A glutamate projecting from a loop of the bacterial toxin CcdB marked the site where a 120-residue nanobody was modelled to bind. All structures and binding effects described here were computed, not measured.

Target sequence: MQYHAYRNGSNSKEYPYLIDVQSDLIDLLETRMVIPLVPLAYAQHQVPVRISPIIDIEGDSFILMTSEMASVPLSILKEQICSVENQRQVIKDAVDFLFDGF

Starting binder: QVQLVESGGGMVQPGGSLRLSCAASGFNFKYNAMSWVRRAPGKGPEWVSTIDWDGSETDYADSVKGRFTISRDNAKNTLYLQMNSLKPEDTALYYCAKATYFDARIPAYWGQGTQVTVSS

This is the structural model for those sequences.
Amino acid sequence: MQYHAYRNGSNSKEYPYLIDVQSDLIDLLETRMVIPLVPLAYAQHQVPVRISPIIDIEGDSFILMTSEMASVPLSILKEQICSVENQRQVIKDAVDFLFDGF
Amino acid sequence: QVQLVESGGGMVQPGGSLRLSCAASGFNFKYNAMSWVRRAPGKGPEWVSTIDWDGSETDYADSVKGRFTISRDNAKNTLYLQMNSLKPEDTALYYCAKATYFDARIPAYWGQGTQVTVSS
């Protein structure tokens, strides 16, 4: 479901969550487009930039790794954590910057 | 950008040992699982071993279990493969690999490889 966070089914320590950014109107595929989150605490010496903004999940802060967007099997999106619809514009701005540079 | 540089390959006799190293940069090495993959002449890539981000879990292909030991030094951003009791069938180009975040079996990045040749 678009603008929802999922626990990464591959159980990655660096990438614990995935954000679904694919339109819900495009729902017949066996895959979805996701952007991984990196815990802010793990981003030593890194400063968030426009393409990699901060996203909050259940009181913790993460870096949205927009340039690492990928198509993933539905099988790794089994555990939905929460909606991030209230942060939609931040995510959309990062995606627009990735594709259009502005 | 992600860079992986393998070293430590060479020629050894059967029963010998080698220690491979992989210098990693351009990503948070200490939060990523790492793998060794090899390619024997005329064959496709073969997964050899994987180590979890903190070294707490390791796994090996049946063909190398008991002979090879994967390890890591997160302070030096370095991955290792200790290869003991080497056999001619271990002859291959060995790659250090970082997997994709969504499938640990799929290498996303790997280096140039280091050649291991086991022959009398």

Numbering is sequential along each chain and follows no antibody scheme. That glutamate, target Glu14, met the binder's CDR1 loop, while CDR2 lay against target Lys13 and CDR3 covered a largely hydrophobic patch. Each step altered the baseline, the best binder so far, and only improvements were carried forward.

## Step 1

Tyrosine 101 was swapped to methionine. The tyrosine had rested against target Tyr15, Leu18, Pro36 and Glu68, hydrogen bonding to the Glu68 backbone. The variant was predicted to bind less tightly than the baseline. It could not be placed reliably, perhaps because a flexible chain substituted poorly for a flat ring.

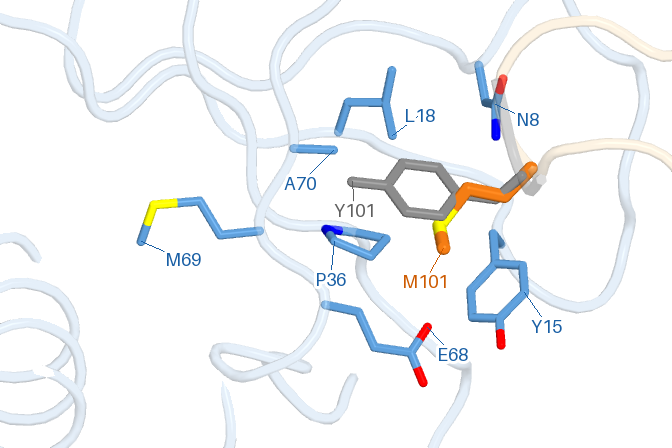
Tyrosine 101 (gray) to methionine (orange), with target residues in blue, including Tyr15, Leu18, Pro36 and Glu68. Here and below, any dashes link polar atoms that lie close in one sampled model; the text follows the consensus of the predictions, so the two can differ.

## Step 2

Tyrosine 101, on the same patch, was changed to leucine. The computation gave weaker binding. The pose was again uncertain, suggesting that hydrophobicity alone was insufficient here.

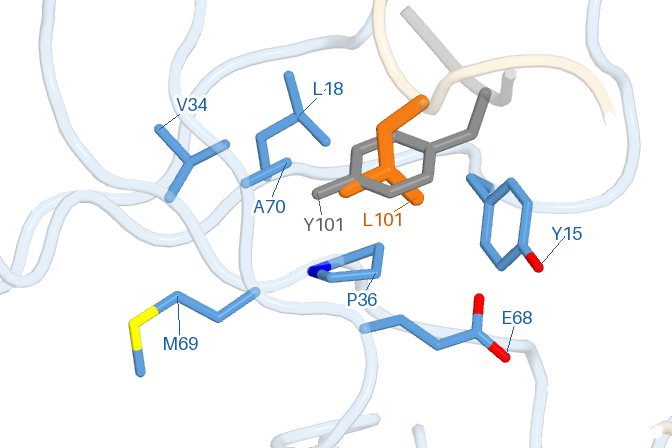
Tyrosine 101 to leucine, near target Tyr15, Leu18 and Pro36.

## Step 3

Asparagine 32, hydrogen bonded to target Glu14, was swapped to serine. The predicted effect was a large improvement, and this became the baseline. Serine kept the bond, while binder Phe27 gained hydrogen bonding to target His45, and binder Asn28 to target Gln44 and Gln46. The shorter side chain may have let CDR1 settle closer.

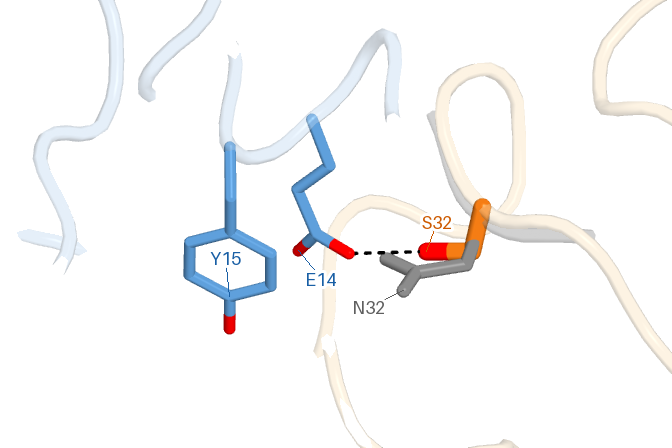
Asparagine 32 to serine, beside target Glu14 and Tyr15.

## Step 4

Phenylalanine 102, which lay on target Ala70 and Val72, was changed to leucine. The modelled binder showed a loss in affinity. Leucine reached only Val72, probably covering less surface than the ring.

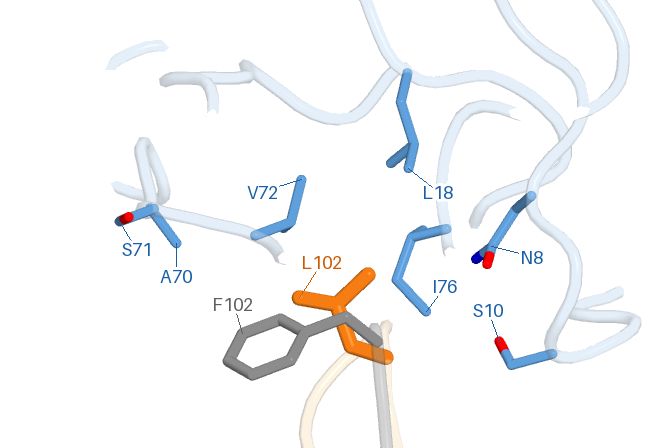
Phenylalanine 102 to leucine, near target Ala70, Val72 and Ile76.

## Step 5

Glycine 26, which grazed target His45, was swapped to serine. The binder was expected to bind about as tightly, so glycine stayed. Serine's contact was equally marginal, as suited a peripheral position.

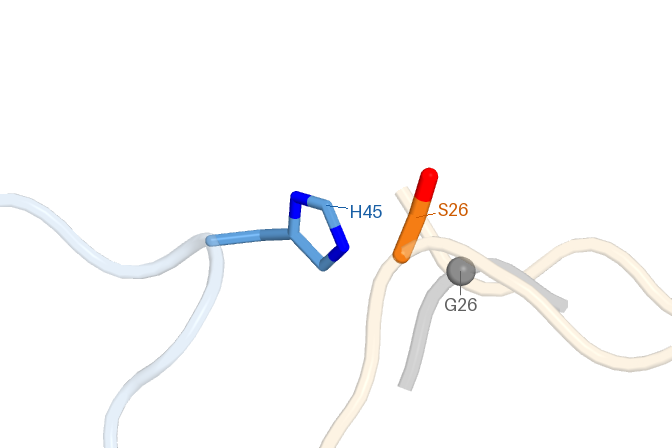
Glycine 26 to serine, beside target His45.

## Step 6

This step combined phenylalanine 27 to threonine with tyrosine 101 to arginine. The Phe27 backbone had bonded to target His45, and Tyr101 had covered the hydrophobic patch. The variant was predicted to bind far less tightly. No dependable pose emerged. A charge on the patch was a plausible cause, but neither swap was tested alone.

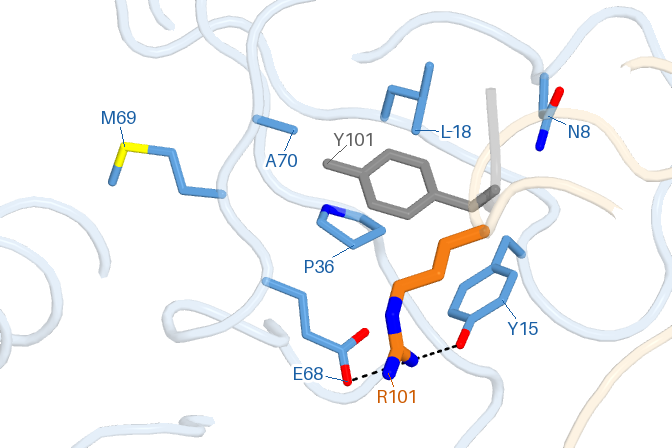
Tyrosine 101 to arginine, near target Tyr15, Leu18 and Glu68.

## Step 7

Serine 32, a hydrogen-bond partner of target Glu14, was changed to lysine. Computed binding was much weaker. The binder's placement became uncertain, and lysine's length probably outweighed any attraction to the glutamate.

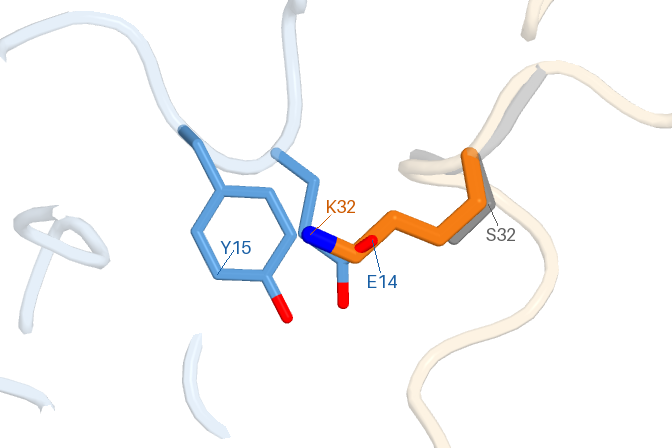
Serine 32 to lysine, overlaid on the earlier design's pose beside target Glu14 and Tyr15.

## Step 8

Tryptophan 53 to proline was paired with tyrosine 101 to proline, replacing the rings on target Lys13 and the hydrophobic patch. The predicted effect was to reduce binding. Pro53 still touched Lys13, but Pro101 lost target Leu18, Glu68 and Ala70, and binder Tyr31 lost its backbone bond to target Glu14. Either swap could have contributed.

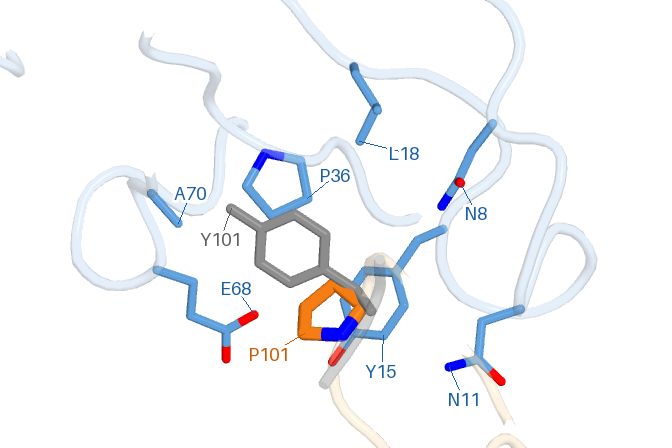
Tyrosine 101 to proline, near target Tyr15, Leu18 and Pro36.

## Step 9

Lysine 98, which formed a salt bridge with target Glu14, was swapped to isoleucine. The modelled binder showed a large loss in affinity. Isoleucine made no lasting contact, and binder Phe27 and Asn28 lost their hydrogen bonds to the target. The charge pair may have helped seat CDR1 as well.

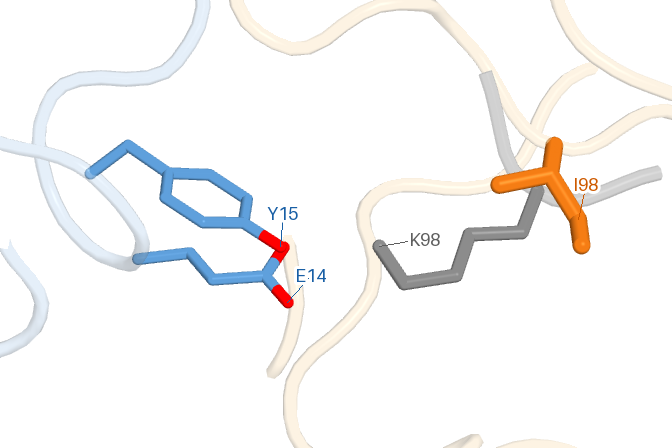
Lysine 98 to isoleucine, beside target Glu14 and Tyr15.

## Step 10

Tryptophan 53, lying against target Lys13, was changed to proline on its own. The binder was expected to bind less tightly. Proline kept the contact and binder Asp54 gained a salt bridge to that lysine, but binder Asn28 lost its bonds to target Gln44 and Gln46. The broad indole probably supported the lysine's aliphatic stem better.

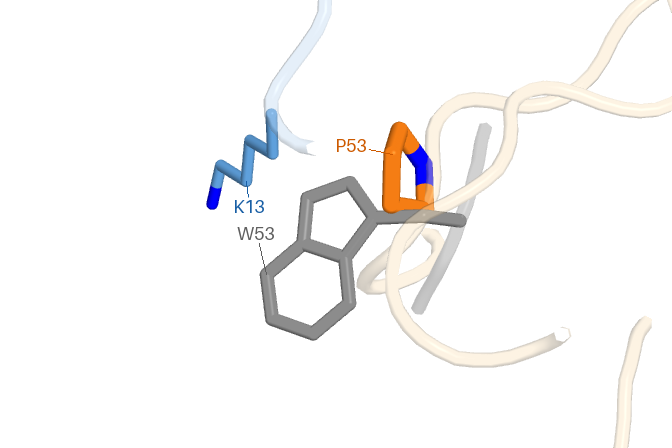
Tryptophan 53 to proline, beside target Lys13.

## Step 11

Alanine 33, which had no persistent target contact, was swapped to aspartate. The variant was predicted to bind more tightly and became the baseline. Aspartate made no stable contact either, so the contacts did not explain the gain.

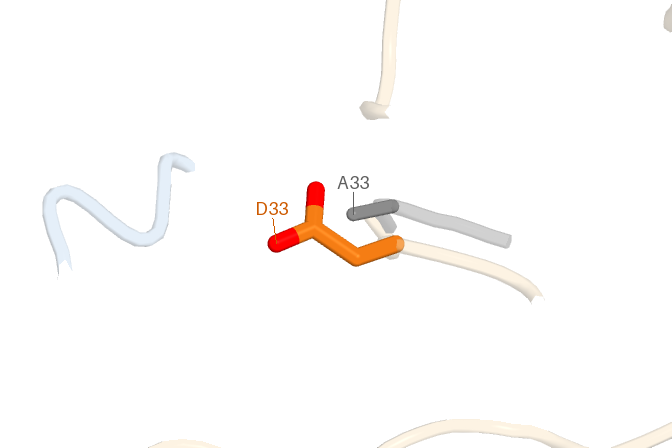
Alanine 33 to aspartate, with no target residue close enough to draw.

## Step 12

Tyrosine 31 to glycine accompanied tyrosine 101 to lysine. Tyr31 had touched target Lys13, Glu14 and Tyr42, and Tyr101 the hydrophobic patch. The computation gave far weaker binding. The pose was unresolved, and although losing both rings was a likely cause, their shares could not be separated.

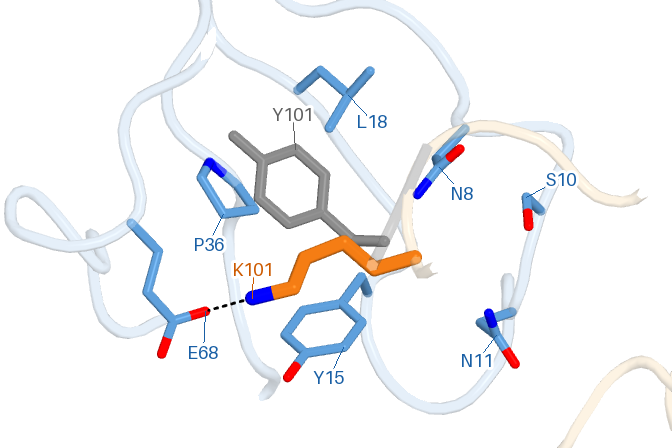
Tyrosine 101 to lysine, near target Tyr15, Leu18 and Glu68.

## Step 13

Phenylalanine 102 was changed to methionine. It had covered target Ala70 and Val72, with its backbone bonded to target Ser10. The predicted effect was reduced binding. Like leucine, methionine retained only Val72, again suggesting a preference for the ring.

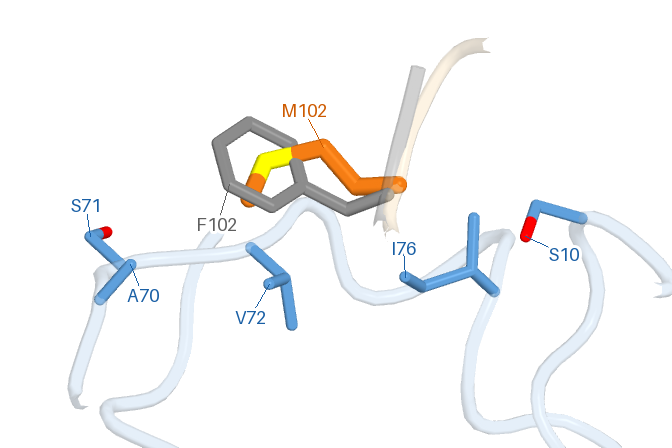
Phenylalanine 102 to methionine, near target Ser10, Ala70 and Val72.

## Step 14

Lysine 30, which just brushed target Gln44, was swapped to serine. Modelled affinity was about level with the baseline, and lysine stayed. Serine found no consistent partner, so this side chain appeared to matter little.

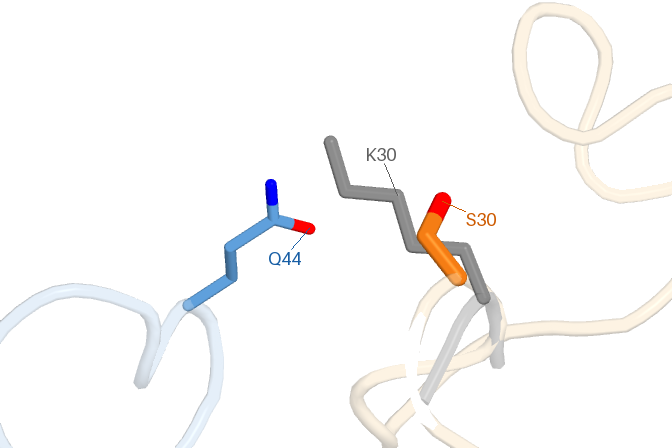
Lysine 30 to serine, beside target Gln44.

## Step 15

Tyrosine 31 was changed to aspartate. It had nestled against target Lys13, Glu14 and Tyr42, bonding backbone to backbone with Glu14. The binder was expected to bind less tightly. Aspartate touched Lys13 and hydrogen bonded to Tyr42 but lost Glu14. New contacts between binder Asp33 and target Asn11 apparently did not compensate.

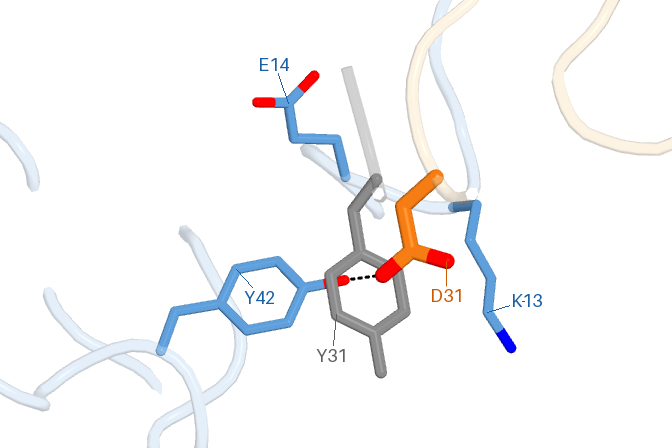
Tyrosine 31 to aspartate, near target Lys13, Glu14 and Tyr42.

## Step 16

Tryptophan 53, the partner of target Lys13, was swapped to aspartate. The variant was predicted to bind less tightly than the baseline. Aspartate kept the contact and even added a salt bridge. An exposed ion pair, competing with water, was probably worth less than the indole's broad surface.

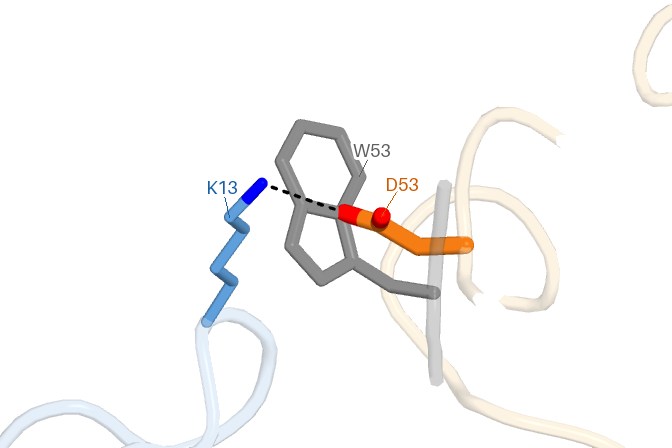
Tryptophan 53 to aspartate, beside target Lys13.

## Step 17

Tyrosine 101, set against target Tyr15, Leu18, Pro36 and Glu68, was changed to valine. Computed binding was far weaker. Of those partners valine kept only Tyr15 and Pro36, and binder Phe102 shifted from target Ala70 toward Pro73 and Ile76. Valine seemed too short to span the patch.

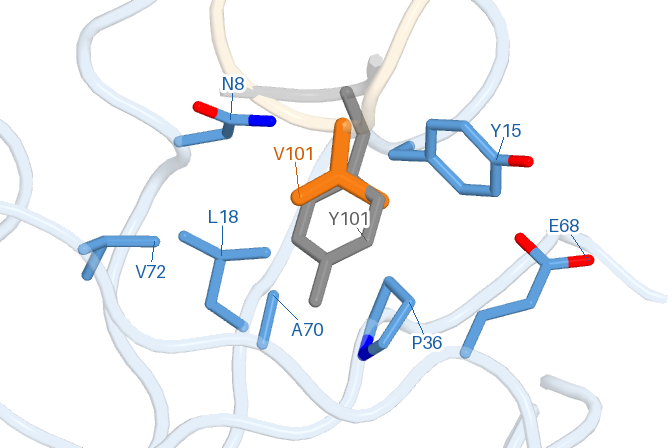
Tyrosine 101 to valine, near target Tyr15, Leu18 and Pro36.

## Step 18

Tyrosine 101 to phenylalanine was combined with alanine 104 to arginine. Besides covering the patch, the tyrosine had bonded to the backbones of target Glu68 and Ala70, while the alanine had no regular contact. The predicted effect was improved binding, and both swaps were kept. Phe101 gave up those bonds but extended its packing to target Val34, Ala70 and Val72, and Arg104 bonded to the backbone of target Asn11. Either change, or both, could have supplied the gain.

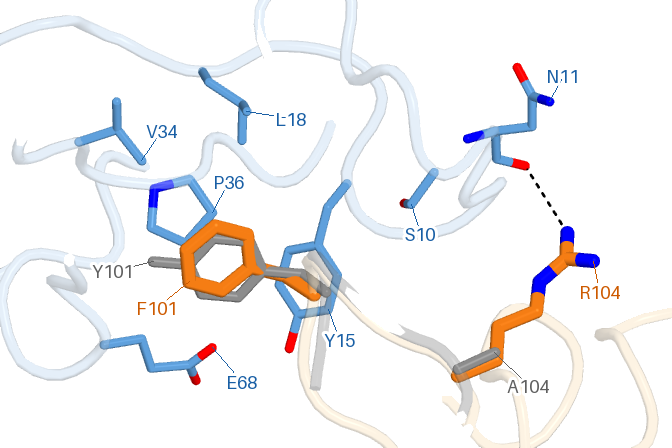
Tyrosine 101 to phenylalanine and alanine 104 to arginine, near target Asn11, Tyr15, Leu18, Val34 and Pro36.

## The resulting design

The best design carried asparagine 32 to serine, alanine 33 to aspartate, tyrosine 101 to phenylalanine and alanine 104 to arginine. It was predicted to bind far more tightly than the start, with a confidently modelled interface.

Final binder: QVQLVESGGGMVQPGGSLRLSCAASGFNFKYSDMSWVRRAPGKGPEWVSTIDWDGSETDYADSVKGRFTISRDNAKNTLYLQMNSLKPEDTALYYCAKATFFDRRIPAYWGQGTQVTVSS

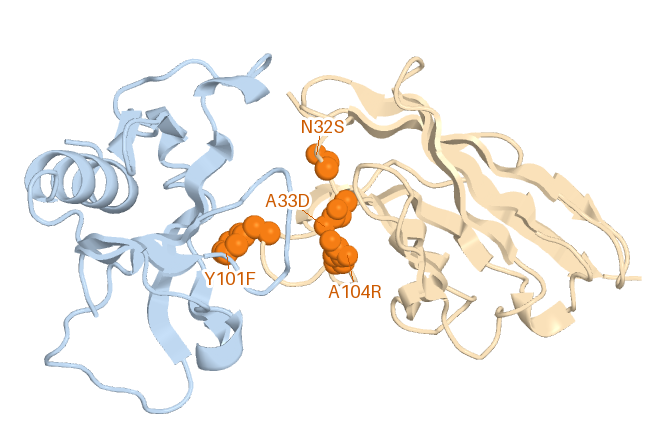
The final complex, with the target pale blue, the binder pale orange and side chains that differ from the start as orange spheres.

The predictions favored aromatic rings at binder positions 101 and 102, over the hydrophobic surface formed by target Tyr15, Leu18, Val34, Pro36, Ala70, Val72 and Ile76. Around target Glu14, they favored a small hydrogen-bonding residue at binder position 32, a salt-bridging lysine at 98 and a tyrosine at 31. Binder Trp53 suited target Lys13, and binder Asn28 supplied hydrogen bonds to target Tyr42, Gln44 and Gln46.

Elsewhere in the binder, Asp33 was favored for no evident reason, Arg104 was assessed only alongside Phe101, and positions 26 and 30 tolerated serine without benefit. The predictions argued against trading interface rings for aliphatic or charged side chains, placing a long residue at 32, or removing the positive charge at 98. A complementary charge at 32 or 53 did not appear to make up for a poorer fit.